Substitutions in a nanobody against a DUF4276 family protein

A leucine on one helix of the target, a DUF4276 family protein from Bacteroidota, lies beneath a cluster of nonpolar side chains from the starting nanobody. Aspartates and arginines give the rest of the site a charged character.

Target sequence: MKMSDLLYVTLIYEDDLSGAVMSQLLKKFPDKYRVHETYPGNGFGYLKTNIRGFNQASVVNPHFMLADLDNYGCPLELIDDWINFELNPNFIFRIAVREVEAWLLADRKGLARFFKISVDRIPRDPDGLPDPKSTLIQLAKHSRRRDIREEIVPININAKIGPNYNGRLTEFVFNLWNIEFAMSQSDSLRRAYERLRDFQPR

Starting binder: QLQLVESGGGLVQAGGSLRLSCTASGSTYIMGWFRQGPGKEREFVAYIYTGSGSTYYADSVKGRFTISRDNAKNTLYLQMNSLKSEDTAVYYCAAVNEYTLAPAVWGKGTRVTVSS

The predicted pose of the binder on its target:
Amino acid sequence: MKMSDLLYVTLIYEDDLSGAVMSQLLKKFPDKYRVHETYPGNGFGYLKTNIRGFNQASVVNPHFMLADLDNYGCPLELIDDWINFELNPNFIFRIAVREVEAWLLADRKGLARFFKISVDRIPRDPDGLPDPKSTLIQLAKHSRRRDIREEIVPININAKIGPNYNGRLTEFVFNLWNIEFAMSQSDSLRRAYERLRDFQPR
Amino acid sequence: QLQLVESGGGLVQAGGSLRLSCTASGSTYIMGWFRQGPGKEREFVAYIYTGSGSTYYADSVKGRFTISRDNAKNTLYLQMNSLKSEDTAVYYCAAVNEYTLAPAVWGKGTRVTVSS
């Protein structure tokens, strides 16, 4: 792809961690993509409510939306519930199975190094995990790094994540996360990577 | 475009086995089986990534059902063993196309009745 043919893409995502993951995926194709603007969602409902509008907007420039599978049984169920219309060719919609945390867990060696834990603690089938976020938090509890424990693990019963959960994991994503290893272990990540690799605007 | 044709449904005694088939007319990314029992909502049963062959199951069928695919025949299978009366349902094949990804395409369904 020539530099004059850069694709200016709009990103749509649920949270800062998802945004960081999407940015790192695009950086695997440095001569192809530039981020035009971002729509950080305010959770799952925002994406579902607005997916039709973002699909329509993609006729102007490529749009890349990433959603977690969450409580749906499989990606087919989510797609059937959200999308009863034809996707425009420039709308890149992908689903992380079951959450983007599974894509981080898929880099077992990188995550073990970052958390300073045994790689043997990290499960081998990230897409099969029922709750990747909970798995990641439980692994952080075993970290030899005090800052990882304090920042990722919830500090009380009312908190769902630690006080710097997204910030610390974004550091991992930007500095250590190995996409090549991770996509060998996660079908949903590999398919997202391949879609970005093969995408041609229409 | 993409069309799905199911077969293999029927009447079977509890504890028995049945194999469902679904033939796809084109390239798929994910294929899966769903079911809708009498008076119930359609529920997920199993799905497979057509490229890697990775499989995933609902808890209610784990260890009893096996999803598989014959790439040469472009055919999805569901092997159902140790059938129970609660497995009685219309079973649907579903898929998404490799390139368009949406909308999901559904078969017409095949009926499975498990008698006690």

All structures and binding effects here are computed, and none has been tested experimentally. Numbering runs sequentially along each chain, without an antibody scheme, and that leucine is target Leu76. Each variant is made from the parent sequence, the best design so far.

1. Q: I'm curious: do binder substitutions A94T and V96Y leave the target bound more firmly than the parent sequence does? A: No, far less firmly, by prediction. Binder Val96 rests against target Leu76 and Ile79, while Ala94 only grazes Leu76. The variant has no reliable binding position. Tyrosine may be too bulky for this helical patch, but its effect cannot be separated from the threonine's.

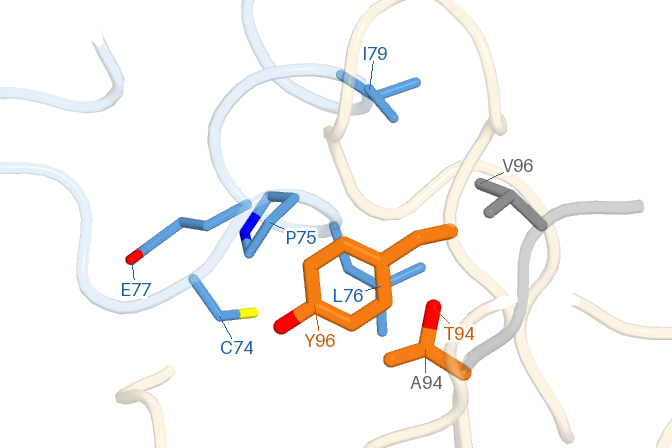
V96Y and A94T overlaid on the earlier pose near target Leu76 and Ile79, with old side chains gray, new ones orange and target residues blue. The close-ups each come from a single predicted structure, whose polar contacts are dashed; the text follows the consensus of the predictions, so the two can differ.

2. Q: Which better describes the V96I variant, a stronger binder than the parent sequence or a weaker one? A: A much weaker one, as modeled. Isoleucine adds just one carbon to the valine facing target Leu76 and Ile79, yet the binder can no longer be placed with confidence. This suggests there is little spare room.

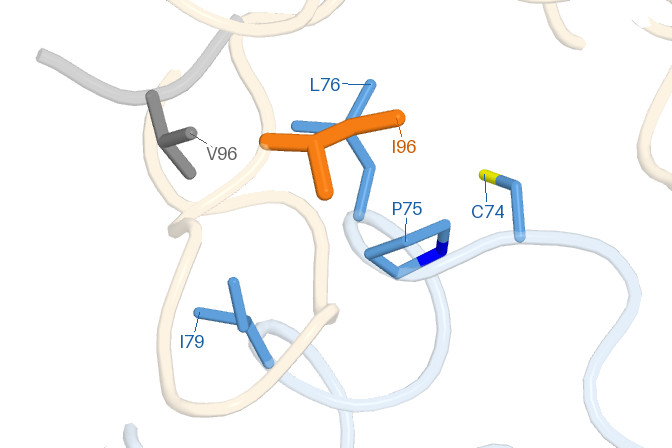
V96I overlaid on the earlier pose near target Leu76 and Ile79.

3. Q: If we make Y56L, do we lose affinity? A: Yes, predicted affinity falls. Binder Tyr56 lies against target Asp127 and Gly128, whereas leucine only brushes Asp127. A flat ring probably covers the exposed backbone around glycine better than a shorter, branched side chain.

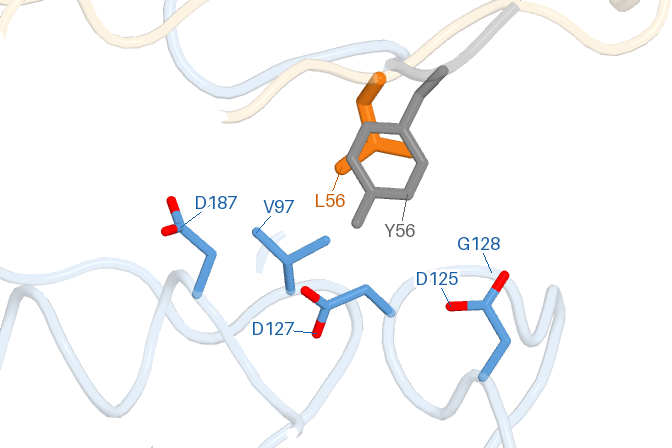
Y56L with target Asp127 and Gly128.

4. Q: Should A95F with E98Q be considered a gain-of-binding variant? A: No, it shows a large predicted loss. Binder Ala95 grazes target Leu76, but phenylalanine finds no lasting contact. Binder Glu98 forms a salt bridge with target Arg191, whereas neutral glutamine sits against target Gly167 in a different binding arrangement. The lost charge, the added bulk or both could be responsible.

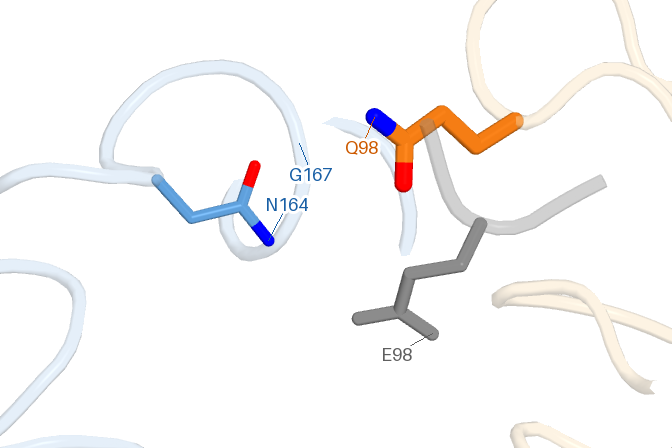
E98Q with target Asn164 and Gly167, the old binder overlaid on the new pose.

5. Q: Good or bad for binding: Y29N with S54N? A: Very bad, by prediction. Binder Tyr29 leans on target Arg191, and binder Ser54 hydrogen-bonds to target Asp187. With both replaced by asparagine, no dependable complex emerges, so the contacts cannot tell us which substitution matters.

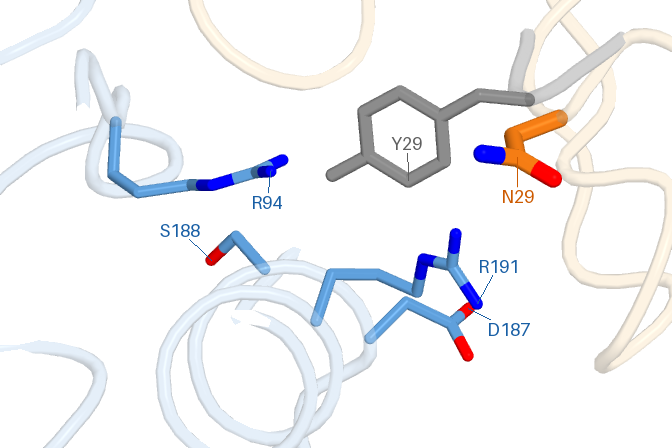
Y29N overlaid on the earlier pose near target Asp187 and Arg191.

6. Q: I'd appreciate your insight: do Y99H and A104V leave the target more firmly bound? A: Yes, more firmly in the model, and both enter the parent sequence. Binder Ala104 touches only target Asp80, while valine also reaches Leu76 and Ile79, plausibly burying more nonpolar surface. Neither tyrosine nor histidine at binder position 99 holds a steady contact here, but that does not establish valine as the sole cause.

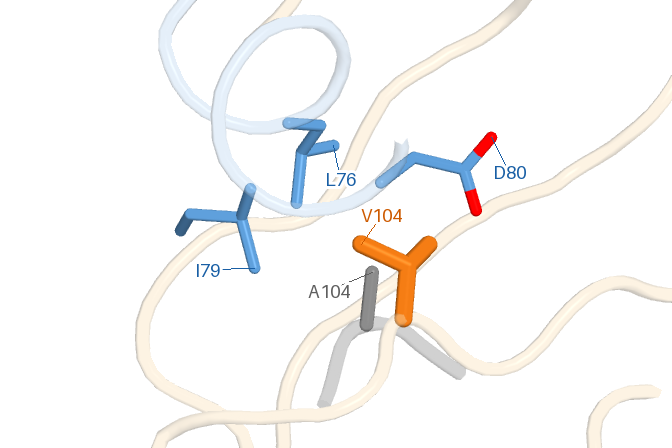
A104V with target Leu76, Ile79 and Asp80.

7. Q: Is the variant with V96I and A102H a stronger binder than the parent sequence, or a weaker one? A: A far weaker one, as computed. Binder Val96 meets target Leu76 and Ile79, and binder Ala102 nestles against target Ile83 and Leu87, but the variant has no trustworthy placement. Histidine may suit that nonpolar spot poorly, although V96I alone is enough for a large loss in variant 2.

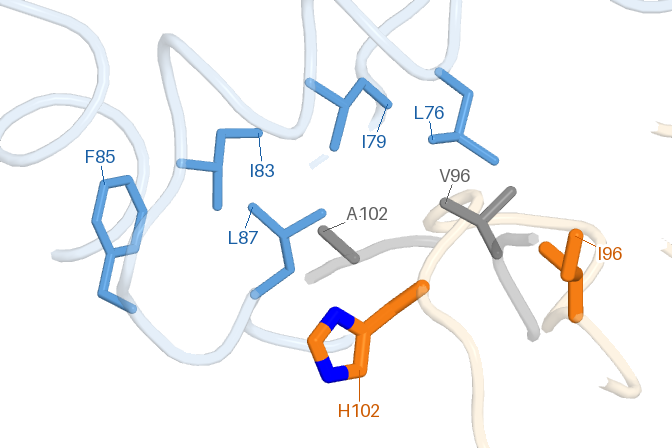
A102H and V96I with target Leu76, Ile79, Ile83 and Leu87.

8. Q: If we make Y49Q, do we lose affinity? A: No, predicted affinity is roughly kept, and the parent sequence stands. Binder Tyr49 presses on target Asp187, while glutamine only skims Val97, Asp127 and Asp187. Among other shifts, binder Ser54 loses its hydrogen bond to target Asp187, while binder Leu101 gains contact with target Ile79 and Phe93. Gains and losses may cancel.

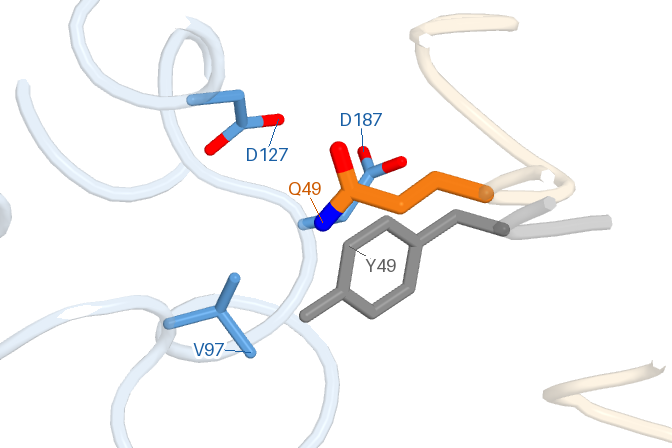
Y49Q with target Val97, Asp127 and Asp187, the old binder overlaid on the new pose.

9. Q: Does Y49R with V104R count as a gain-of-binding variant? A: No, predicted binding drops sharply. Binder Tyr49 and Val104 touch target Asp187 and Asp80 respectively, yet placing arginines by these acids yields no convincing complex. A long, charged side chain may fit badly beside target Leu76 and Ile79, though neither substitution is tested alone.

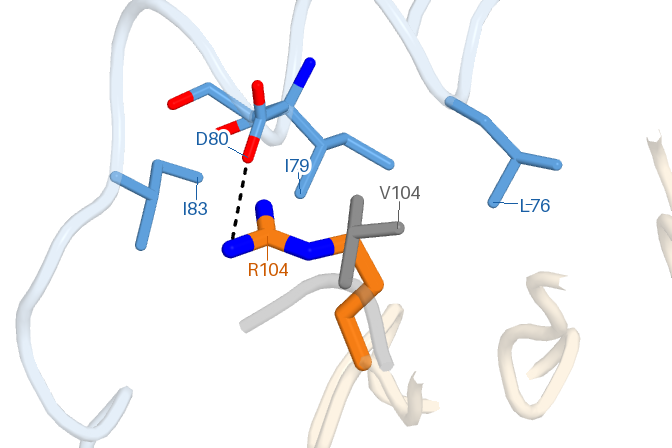
V104R with target Leu76, Ile79 and Asp80.

10. Q: Good or bad for binding: Y49L? A: Good, by prediction, and it joins the parent sequence. Leucine keeps tyrosine's contact with target Asp187 and adds Val97 and Asp127. Binder Tyr47 also gains contact with target Val97 and a hydrogen bond to target Arg98. A compact nonpolar side chain seems to allow closer packing, outweighing lost hydrogen bonds such as those from binder Ser52 and Ser54 to Asp187.

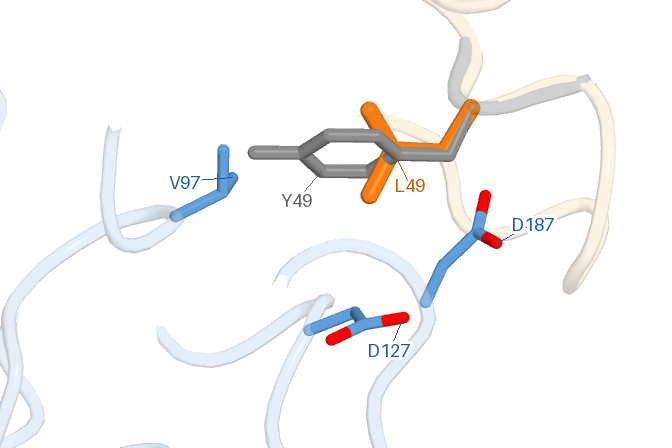
Y49L with target Val97, Asp127 and Asp187, the old binder overlaid on the new pose.

11. Q: I wonder, does T55H leave the target bound more firmly than the parent sequence does? A: No, about as firmly in the model, and it is not retained. Either side chain only grazes target Gly128, suggesting a peripheral position. Binder Ser52 loses its hydrogen bond to target Asp127 at no evident cost.

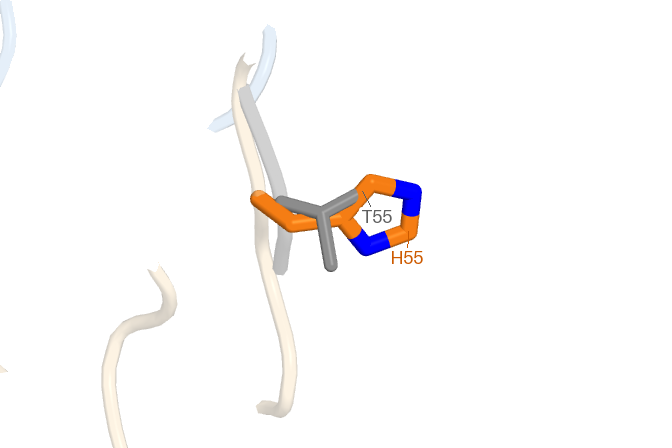
T55H, with no target residue near enough to draw.

12. Q: Which better describes the S52A variant, a stronger binder or a weaker one? A: A weaker one, as modeled. Binder Ser52 hydrogen-bonds to target Asp127 and has a backbone hydrogen bond with target Asp187. Alanine, lacking the hydroxyl, still touches Asp187 but makes neither bond. Binder Tyr47 also loses hold of target Val97 and Arg98, so serine may help seat this whole region.

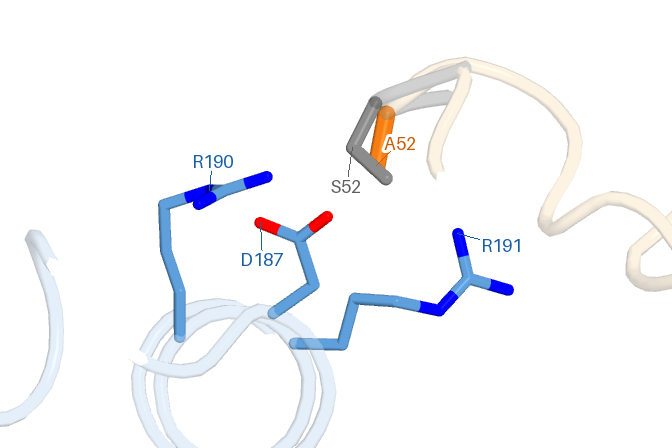
S52A with target Asp187, Arg190 and Arg191, the old binder overlaid on the new pose.

13. Q: If we make I30Y, do we lose affinity? A: Yes, computed affinity falls. Tyrosine keeps binder Ile30's contacts with target Pro75 and Leu76 and adds Ile79. However, binder Tyr47 parts from target Val97 and Arg98, and binder Tyr29 from target Ser188. The larger ring may gain its local contact by displacing the binder elsewhere.

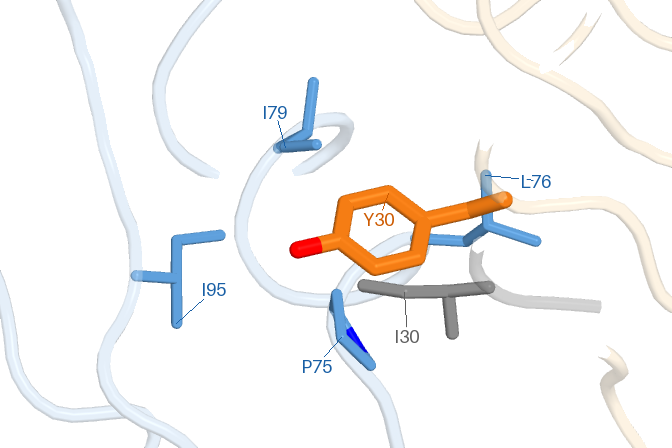
I30Y with target Pro75, Leu76 and Ile79.

14. Q: Should H99E with V104D be considered a gain-of-binding variant? A: No, the predicted loss is large. In the current parent sequence, binder His99 makes backbone hydrogen bonds to target Arg94 and Arg195, and glutamate preserves them. Binder Asp104 loses valine's contacts with target Leu76, Ile79 and Asp80. An acid facing nonpolar residues and another acid is the likelier cause, though it is not isolated.

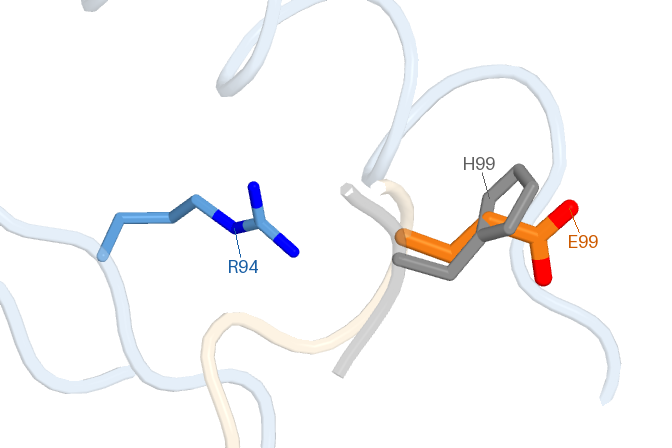
H99E with target Arg94.

15. Q: Good or bad for binding: H99Y? A: Very bad, by prediction. Restoring tyrosine reduces the backbone hydrogen bonds with target Arg94 and Arg195 to glancing contacts, and binder Tyr47 loses target Val97 and Arg98. The larger ring may hold the backbone away. Histidine therefore matters in this background and may share the credit in variant 6.

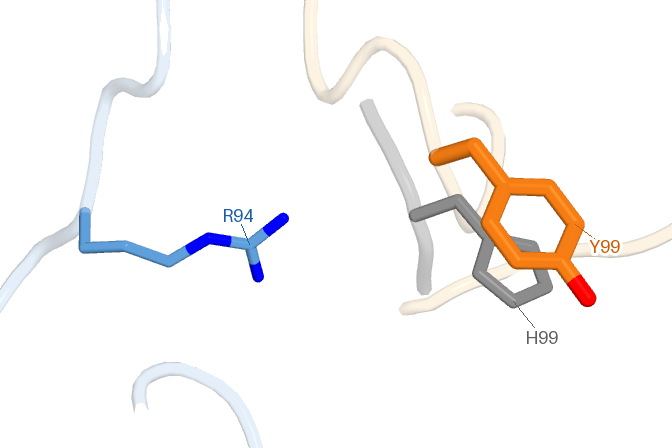
H99Y with target Arg94.

The best design carries Y49L, Y99H and A104V. It is predicted to bind far better than the starting binder, with a confidently modeled interface.

Final sequence: QLQLVESGGGLVQAGGSLRLSCTASGSTYIMGWFRQGPGKEREFVAYILTGSGSTYYADSVKGRFTISRDNAKNTLYLQMNSLKSEDTAVYYCAAVNEHTLAPVVWGKGTRVTVSS

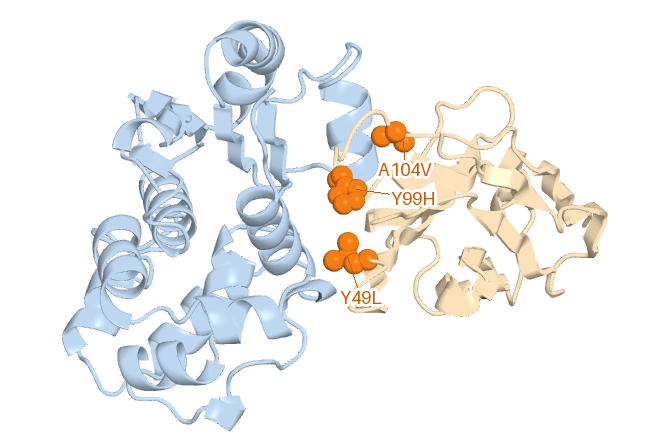
The whole final complex, with the target pale blue, the binder pale orange and side chains that differ from the start as orange spheres.

The predictions favor closely sized nonpolar side chains around target Leu76 and Ile79, namely binder Ile30, Val96 and Val104, with Ala102 against target Ile83 and Leu87. Around target Val97, Asp127 and Asp187, they favor leucine at binder position 49, a hydrogen-bonding serine at 52 and an aromatic ring at 56, with Tyr47 staying in reach of target Arg98. Histidine is preferred to tyrosine at binder position 99, and the best model keeps the salt bridge from binder Glu98 to target Arg191.

The predictions argue against extra bulk at binder positions 30 and 96 and, less certainly because the evidence comes from paired substitutions, against charge at 104. They also caution against adding a local contact at the expense of packing elsewhere.